Q: The target is a J domain-containing protein from Bilateria, with this sequence: LDYYNVLEIAQTANEGEIKKAYRKMALKWHPDKNPGNKEEAEAKFKEISEAYEVLSDKEKREIYNKYGKNGLTNGQAQAHFNHFTFRDPFDVFREVFESMDPFVDFFTPCL

The starting binder is a nanobody, numbered sequentially along its chain: QVQLVESGGGVVQAGGSLRLSCAASGSTDGIDFMAWYRQAPGNVRRLVAAIFVRGGIPNYEDSVRGRFTISRDNAENTVSLQMNSLKPEDTAIYYCNVVRVDEETDELYDSWGQGTQVTVSS

This is the structural model for those sequences.
């Protein structure tokens, strides 16, 4: 629920909705767009990146839905994600915007 | 609604230059992202160059860095792509993309041009 609130999406959101929400929130909170509030913007941008990395990956999302954030960390989900670490938020940003097809991004991806 | 008018595409010899231009009109308040993408047959659309935020540092695909220059005219809401030293592998449909997030409605609006063909003959 925390990650779903971070992206402002329903818990039932599909992959396309998650990606669209990430794009919106990442542009809104990009530190370069928020120079007067840089500390908050950087924190939000990082949170948004983390939410996307978990919710866009089917396996991580299932674990998150079951066990919450603690299921993803070393302290509580050692058997499942002992080596998982979040990437640099700017690398996530670049990856999402690097290849886009509006027809693919707006269709149900599980066809 | 943002309307996009693309121009400048065409056929050019390898080593030549073209300048693409894209003018945004309509609901242009708060445009956050202006970019050029390209799509070769059988491939997804890929980012060529972008200005991610108003006044930000341009971002380029590695294969065009040093050859292409993106510029943004904020007064006219125009983004241009100067393409120098063109290669046959630059042949593609080039699409202008504009993204804005409306601060009042909190909605993302994603607008695309219809595309302009660039063909580089060897």
């Amino acid at each position: 629920l925390d990650y779903y609130n971070v992206l402002e999406i329903a818990q039932t959101a599909n992959e396309g909705e998650i990606k669209k929400a990430y794009r919106k929130m990442a542009l809104k909170w990009h530190p370069d767009k928020n120079p007067g509030n840089k500390e908050e913007a950087e924190a939000k941008f990082k949170e948004i990146s983390e939410a996307y990395e978990v919710l866009s990956d089917k396996e991580k999302r299932e674990i998150y839905n079951k066990y919450g954030k603690n299921g993803l960390t070393n302290g509580q989900a050692q058997a499942h994600f002992n080596h998982f670490t979040f990437r640099d938020p700017f690398d996530v940003f670049r990856e999402v915007f690097e290849s886009m097809d509006p027809f693919v991004d707006f269709f149900t991806p599980c066809l | 609604q943002v309307q996009l008018v693309e121009s400048g595409g065409g056929v050019v010899q390898a080593g030549g230059s073209l300048r693409l231009s894209c003018a945004a009109s309509g609901s242009t308040d708060g445009i956050d992202f202006m970019a050029w993408y390209r799509q070769a047959p059988g491939n997804v659309r890929r980012l060529v160059a972008a200005i991610f935020v108003r006044g930000g540092i341009p971002n380029y695909e590695d294969s065009v860095r040093g050859r292409f220059t993106i510029s943004r005219d904020n007064a006219e809401n125009t983004v241009s792509l100067q393409m120098n030293s063109l290669k046959p592998e630059d042949t593609a449909i080039y699409y202008c993309n504009v993204v804005r997030v409306d601060e009042e409605t909190d909605e993302l609006y994603d607008s695309w041009g219809q595309g302009t063909q660039v063909t580089v003959s060897s």

A: Every structure here, and every gain, loss or tie, is a computed estimate rather than a measurement.

Q: The binder's Val101, in CDR3, packs against target Lys24. Would Val101Ile leave binding unaffected?

A: No, predicted binding rises, and this variant becomes the incumbent. Ile101 still meets Lys24, while binder Phe52 gains contact with target Lys33. The extra methyl group may fit better against the hydrocarbon stem of Lys24.

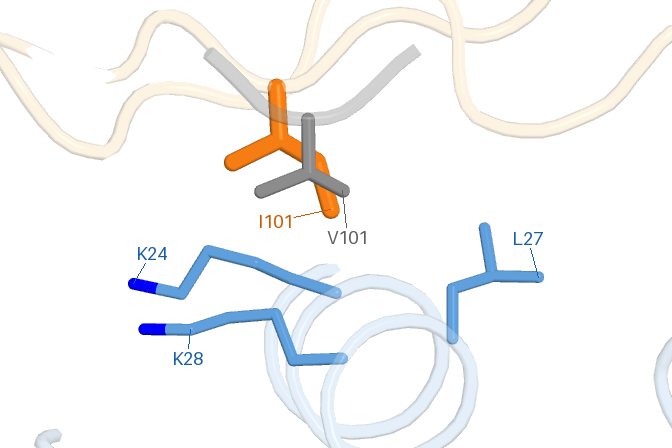
Val101Ile beside target Lys24, Leu27 and Lys28, with the old side chain gray, the new one orange and the target's residues blue. Here and below, any dashes link polar atoms that lie close in one sampled model; a bond that most other predictions lack is treated as absent in the text.

Q: In CDR1, Phe33 rests on target Leu27 and Phe97. How does Phe33Tyr affect recognition?

A: Predicted recognition is essentially the same, so the incumbent stays. Tyrosine touches the same two residues, suggesting that the ring does the work and the hydroxyl adds little.

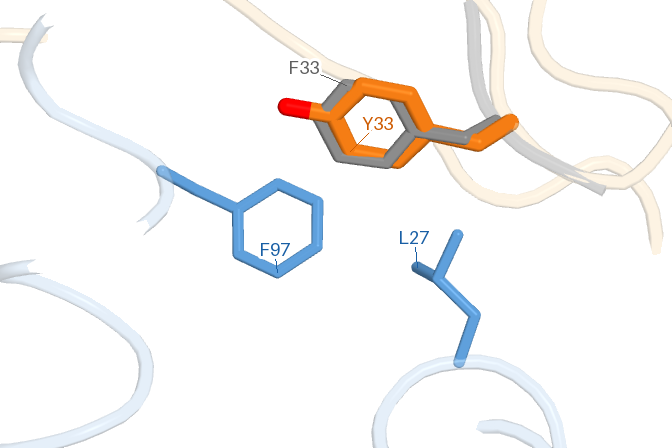
Phe33Tyr with target Leu27 and Phe97.

Q: Asp32 in CDR1 forms a salt bridge with target Lys33, Phe33 covers the Leu27 and Phe97 patch, and Ile101 meets Lys24. Do Asp32Lys, Phe33Lys and Ile101Glu together improve affinity?

A: No, predicted affinity drops sharply, and no reliable pose emerges. Lys32 would face a like charge, and the other two edits put charges where hydrophobic side chains packed. Any of these could be responsible.

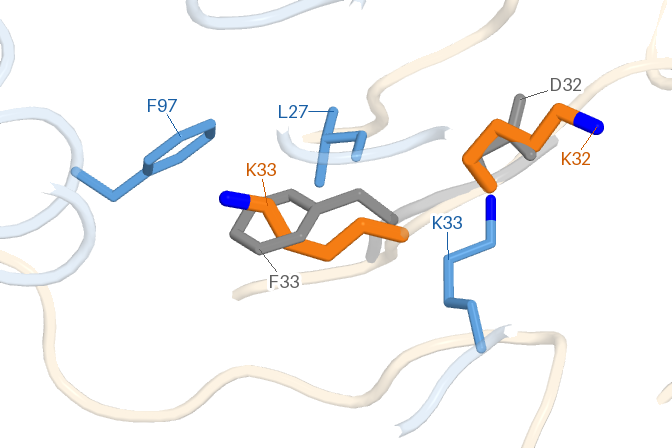
Phe33Lys and Asp32Lys laid onto the earlier design's pose, with target Leu27, Lys33 and Phe97.

Q: Ile57 in CDR2 grazes the target's Asp32. In CDR3, Val99 packs against target Leu27 and Glu107 brushes Lys20. Might a variant with Ile57Arg, Val99Ile and Glu107Asp bind more poorly?

A: No, binding is expected to be similar, and the incumbent stays. Arg57 remains marginal, Ile99 keeps Leu27, and Asp107 has no lasting contact. Two peripheral edits and a conservative one apparently change little.

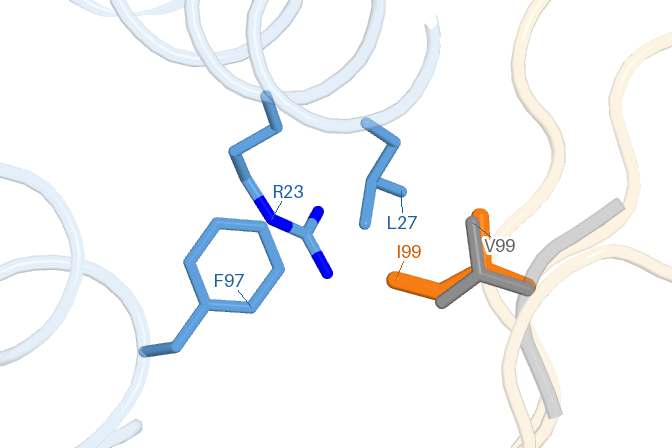
Val99Ile with target Arg23, Leu27 and Phe97.

Q: Asp110 in CDR3 makes a salt bridge with target Arg23. What is the binding consequence of Asp110Tyr?

A: Decline, predicted to be steep. The variant cannot be placed with confidence. A bulky neutral ring cannot replace the carboxylate's charge, so the pairing with Arg23 probably matters, though crowding could contribute.

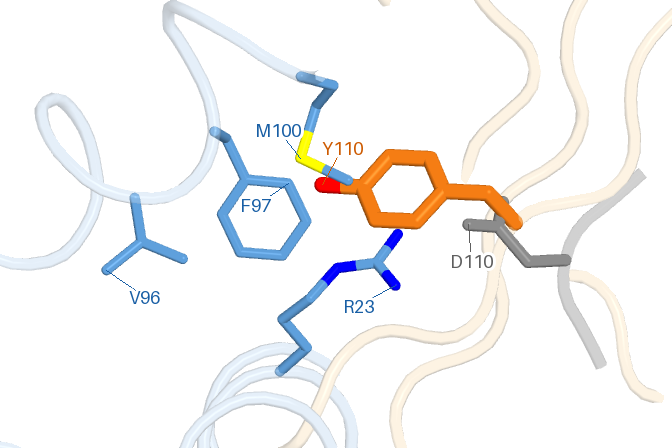
Asp110Tyr laid onto the earlier design's pose, with target Arg23, Val96, Phe97 and Met100.

Q: The binder's Asp32 pairs with target Lys33, and Val99 touches Leu27. Asp106 in CDR3 bridges target Lys24 and Lys28, makes a backbone hydrogen bond to Lys24, and lies near the like-charged Glu8. Would Asp32Ser, Val99Leu and Asp106Glu leave binding unaffected?

A: No, predicted binding falls heavily, with no dependable pose. Serine gives up a salt bridge, leucine changes the branching, and glutamate may overshoot the lysines or approach Glu8. Their effects cannot be separated.

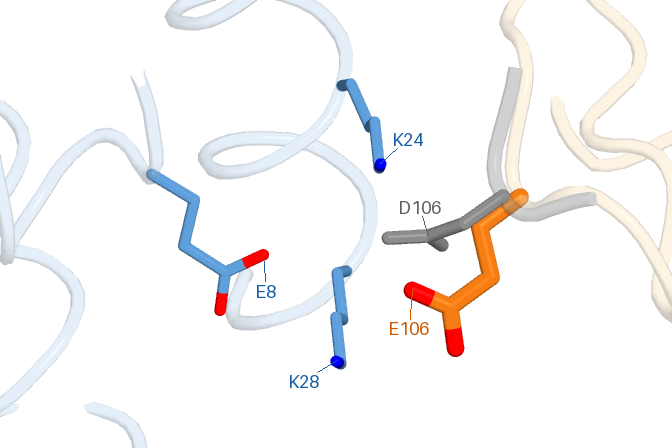
Asp106Glu with target Glu8, Lys24 and Lys28.

Q: What does Asp32Asn alone do to recognition, given the aspartate's salt bridge and packing with target Lys33?

A: Recognition looks essentially the same in the prediction, and the incumbent stays. Asn32 loses the salt bridge but still lies against Lys33, so the charge seems dispensable when size and polarity are preserved.

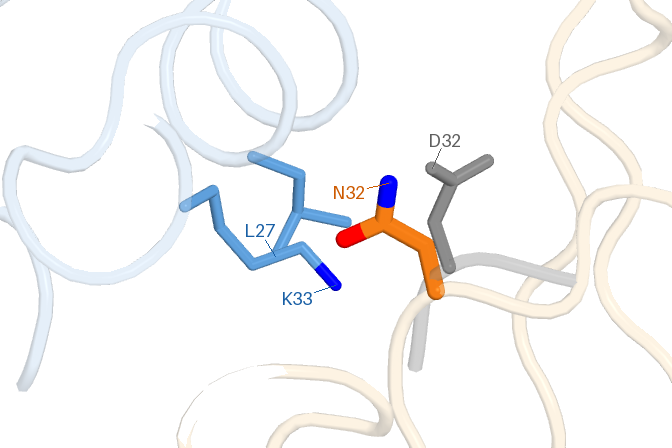
Asp32Asn with target Leu27 and Lys33.

Q: Phe33 sits on target Leu27 and Phe97, Ile57 skims the target's Asp32, and Val99 meets Leu27. Does combining Phe33Tyr, Ile57Arg and Val99Ile improve affinity?

A: Yes, predicted affinity improves, and this is the new incumbent. All three keep their partners, so the contacts do not explain the gain. Each appeared earlier in a neutral variant; small benefits may be adding up.

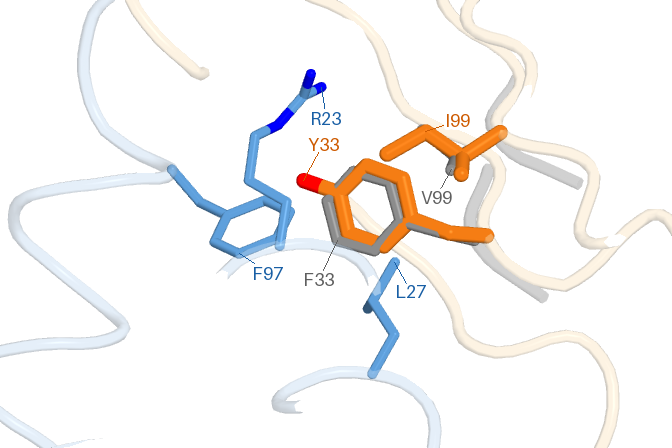
Phe33Tyr and Val99Ile with target Arg23, Leu27 and Phe97.

Q: The binder's Asp32 pairs with target Lys33, Tyr33 covers Leu27 and Phe97, and Phe52 in CDR2 touches Leu27, His30, Lys33 and Phe93. Might Asp32Asn, Tyr33Phe and Phe52Leu weaken binding?

A: No, better binding is expected, and this variant takes over as incumbent. Phe33 keeps both partners, while Leu52 retains only His30 and Lys33. Asn32 now hydrogen-bonds to Lys33, including through backbone, and binder Val53 adds another backbone bond to it. The smaller leucine may let the loops settle around that lysine, but its effect is not isolated.

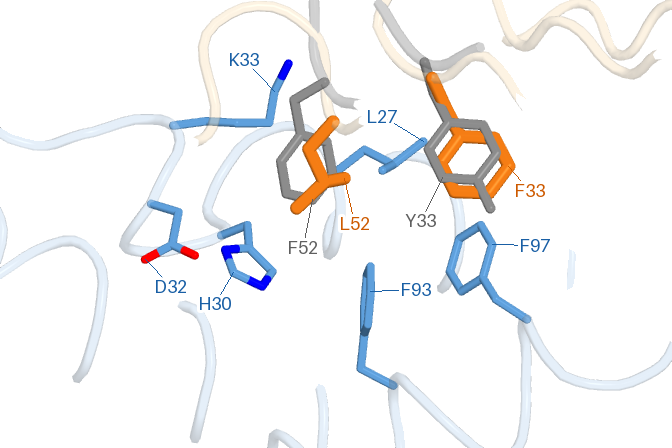
Phe52Leu and Tyr33Phe with target Leu27, His30, Asp32, Lys33, Phe93 and Phe97.

Q: Ile101 now packs against both target Lys24 and Lys28. What follows from Ile101Val?

A: Decline, and a large one by prediction. Valine reaches only Lys24, and Val53 loses its bond to target Lys33. A new salt bridge from binder Asp62 to target Arg94 does not compensate. Isoleucine's extra reach probably helps seat the whole binder.

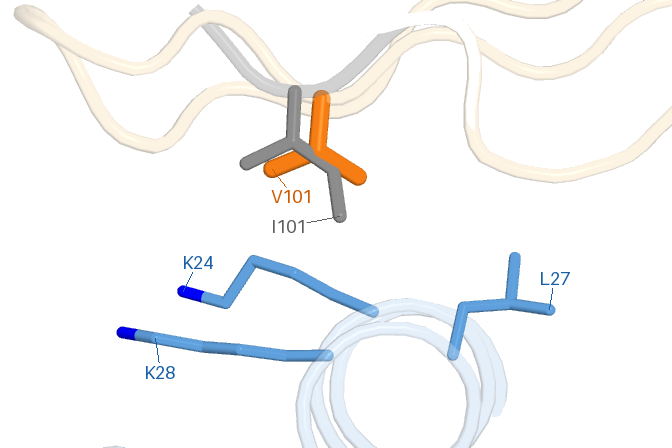
Ile101Val with target Lys24, Leu27 and Lys28.

Q: Asn32 hydrogen-bonds to target Lys33, Gly55 in CDR2 just reaches the target's Asp32 and Lys33, and Asp106 bridges Lys24 and Lys28. Is binding unaffected by Asn32Trp, Gly55Leu and Asp106Ser?

A: No, predicted binding drops greatly, and the pose becomes uncertain. Serine forfeits two salt bridges, while the other edits add bulk near Lys33. Either kind of change could do the damage.

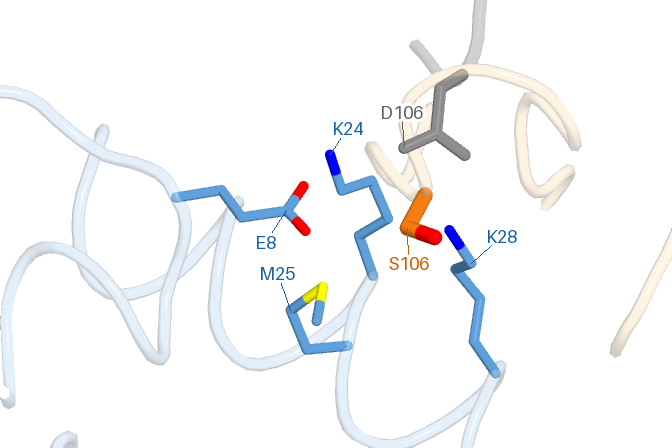
Asp106Ser laid onto the earlier design's pose, with target Glu8, Lys24, Met25 and Lys28.

Q: Asn32 bonds to target Lys33, Ile99 packs against Leu27, and Asp110 pairs with Arg23. How do Asn32Asp, Ile99Ala and Asp110Glu affect recognition?

A: Predicted recognition suffers badly. Binder Asp32 trades hydrogen bonds for a salt bridge, Ala99 hardly reaches Leu27, and Glu110 keeps Arg23 while adding target Phe106. Ile101 picks up Leu27, but Val53 loses its Lys33 bond, Asp106 its packing on Lys24, and Leu108 its packing on Lys20. The interface seems to shift, and preserving charge pairs is not enough.

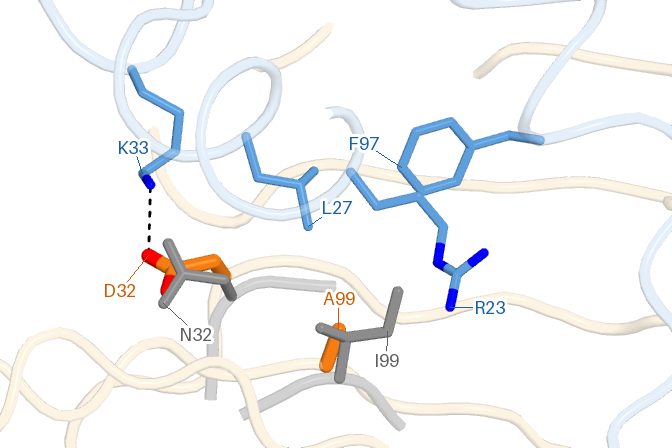
Asn32Asp and Ile99Ala with target Arg23, Leu27, Lys33 and Phe97.

Q: Asn32 and the backbone of Val53 in CDR2 both bond to target Lys33, with Gly55 at the fringe. Do Asn32Trp, Val53Gly and Gly55His improve affinity?

A: No, computed affinity drops a long way. Trp32 lies across target Leu27, Lys28 and Lys33, while Gly53 and His55 make no persistent contact. Leu52 swaps Lys33 for Leu27, and Ile101 loses Lys28. Although Arg57 gains a salt bridge to the target's Asp32, the lost hydrogen bonds to Lys33 probably count for more.

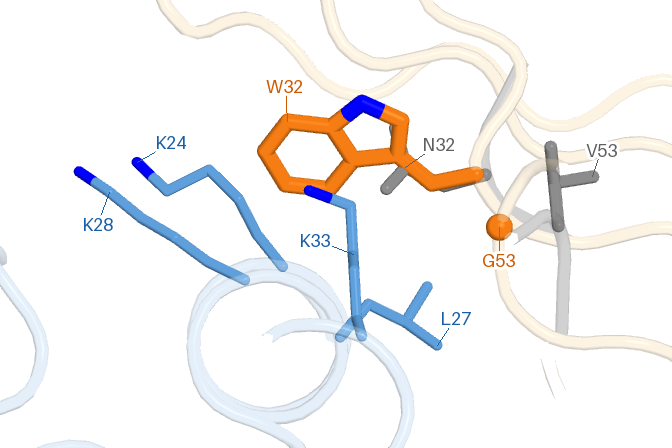
Asn32Trp and Val53Gly with target Lys24, Leu27, Lys28 and Lys33.

Q: Ile99 touches target Leu27, and Ile101 touches Lys24 and Lys28. Leu108, also in CDR3, packs along Lys20, Arg23 and Lys24, with a backbone bond to Lys20. Might Ile99Leu, Ile101Val and Leu108Phe give poorer binding?

A: Yes, much poorer binding is expected. Leu99 adds target Phe97, but Val101 loses Lys28, and Phe108 keeps the packing without the backbone bond. Asn32 and Val53 each lose a bond to Lys33. Ile101Val alone causes a large predicted drop, so it may suffice here.

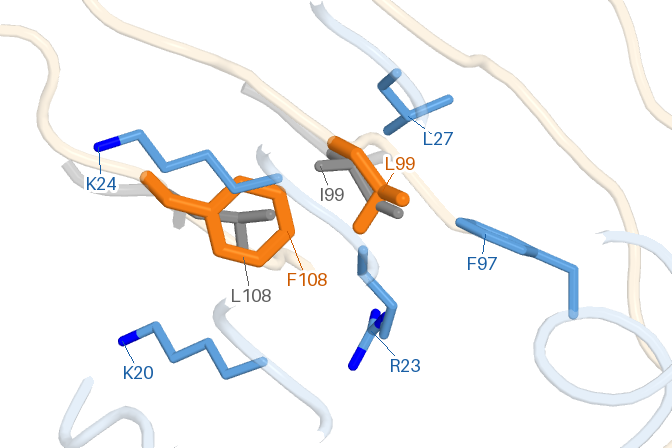
Leu108Phe and Ile99Leu with target Lys20, Arg23, Lys24, Leu27 and Phe97.

Q: Ile99 packs only against target Leu27. What does Ile99Trp do to binding?

A: Decline, in the prediction. Tryptophan reaches target Arg23, Leu27, Phe97 and Met100, but binder Asp110 loses its salt bridge to Arg23. The large ring likely disrupts that pair, costing more than the added packing returns.

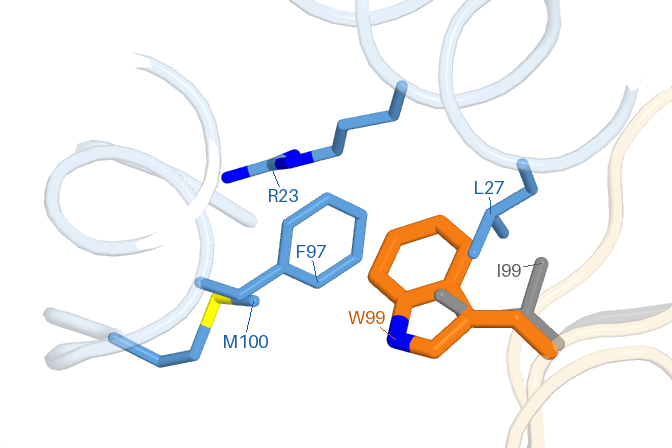
Ile99Trp with target Arg23, Leu27, Phe97 and Met100.

Q: Would Ile101Pro, replacing the side chain that spans target Lys24 and Lys28, leave binding unaffected?

A: No, predicted binding plunges, leaving no trustworthy pose. Proline lacks isoleucine's reach and restricts the backbone, which may distort CDR3.

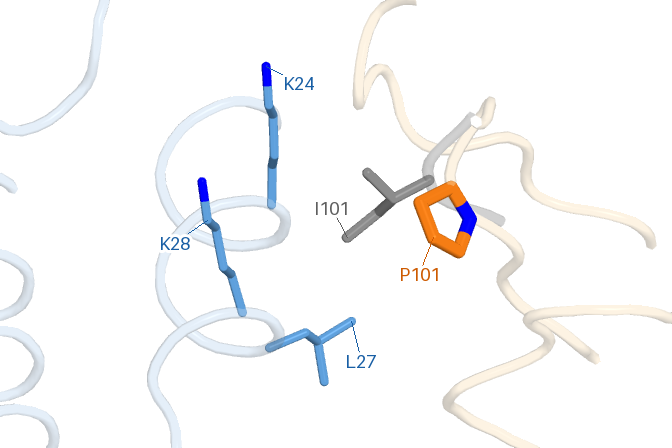
Ile101Pro with target Lys24, Leu27 and Lys28.

Q: Leu52 meets target His30 and Lys33, Ile101 meets Lys24 and Lys28, and Asp110 pairs with Arg23. What happens to recognition with Leu52Pro, Ile101Leu and Asp110Val?

A: Predicted recognition suffers severely, and no clear binding arrangement appears. Losing the charge at 110 is a plausible cause, as with Asp110Tyr, but proline could also bend CDR2 and leucine may fit the lysines less well.

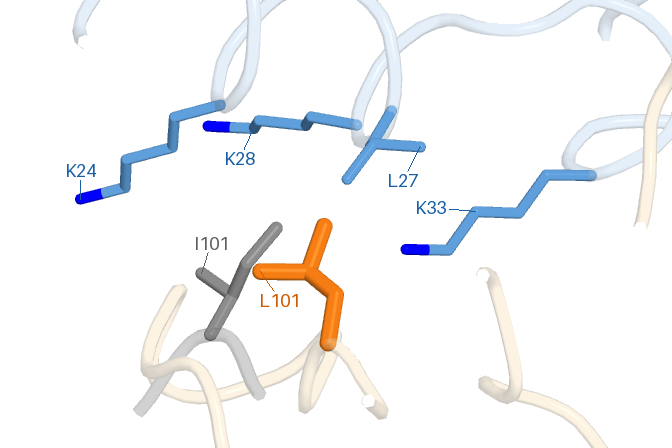
Ile101Leu with target Lys24, Leu27, Lys28 and Lys33.

Q: Leu52 packs against target His30 and Lys33, Gly55 skirts the target's Asp32 and Lys33, and Ile99 rests on Leu27. Do Leu52Trp, Gly55Trp and Ile99Gln improve affinity?

A: No, predicted affinity is far lower, without a convincing pose. Two tryptophans may crowd the Lys33 region, and glutamine puts a polar group against hydrophobic Leu27. No single edit can be blamed.

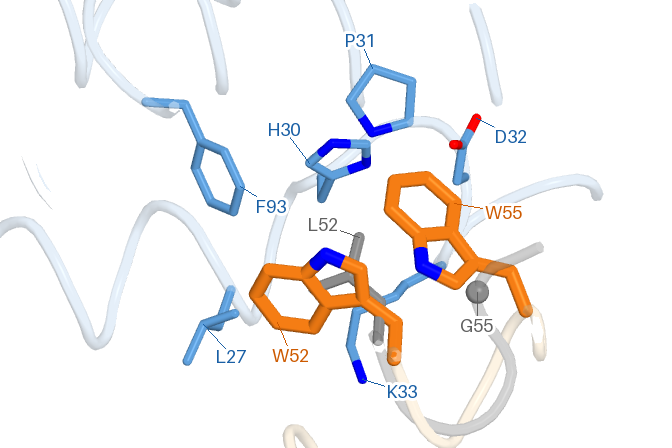
Leu52Trp and Gly55Trp laid onto the earlier design's pose, with target Leu27, His30, Pro31, Asp32, Lys33 and Phe93.

Q: Which design comes out best overall?

A: The incumbent carrying Asp32Asn, Phe52Leu, Ile57Arg, Val99Ile and Val101Ile, with Phe33 restored. It is predicted to bind far better than the start, and its modelled interface is moderately confident.

Its sequence is: QVQLVESGGGVVQAGGSLRLSCAASGSTDGINFMAWYRQAPGNVRRLVAAILVRGGRPNYEDSVRGRFTISRDNAENTVSLQMNSLKPEDTAIYYCNVIRIDEETDELYDSWGQGTQVTVSS

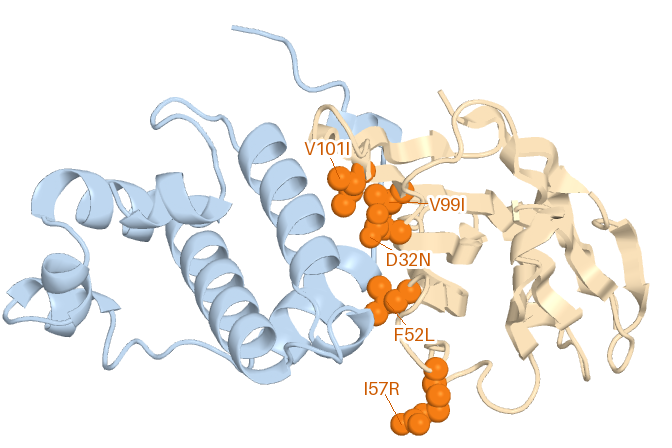
The whole final complex, target pale blue and binder pale orange, with side chains that differ from the start as orange spheres.

Q: What does this target want from a binder?

A: Along the target's basic helix, the predictions favor a mix of acidic and aliphatic side chains. Asp110 pairs with Arg23, Asp106 with Lys24 and Lys28, and Ile101 and Leu108 pack against the stems of the basic residues. The evidence is clearest for Ile101 and Asp110, since Asp106 and Leu108 change only alongside other edits.

At the target's Leu27 and Phe97 patch, they favor phenylalanine or tyrosine at binder position 33 and a modest branched residue such as isoleucine at 99. Around target Lys33, they favor Asn32, Leu52 and Val53 together, offering hydrogen bonds and compact packing.

The framework, never edited here, also contributes in the model: Tyr37, Arg45, Arg46, Leu47 and Trp112 hold the target's stretch from Phe97 to Pro102 through backbone hydrogen bonds, packing and a salt bridge from Arg46 to Glu98.

The predictions disfavor valine or proline at 101, tryptophan at 99 and losing the acid at 110. Less certainly, because the edits come in groups, they disfavor bulk at 32, 52 and 55 and charged or polar residues against the hydrophobic patch. Extra contacts do not appear to pay when they disturb the bonds to Arg23 or Lys33.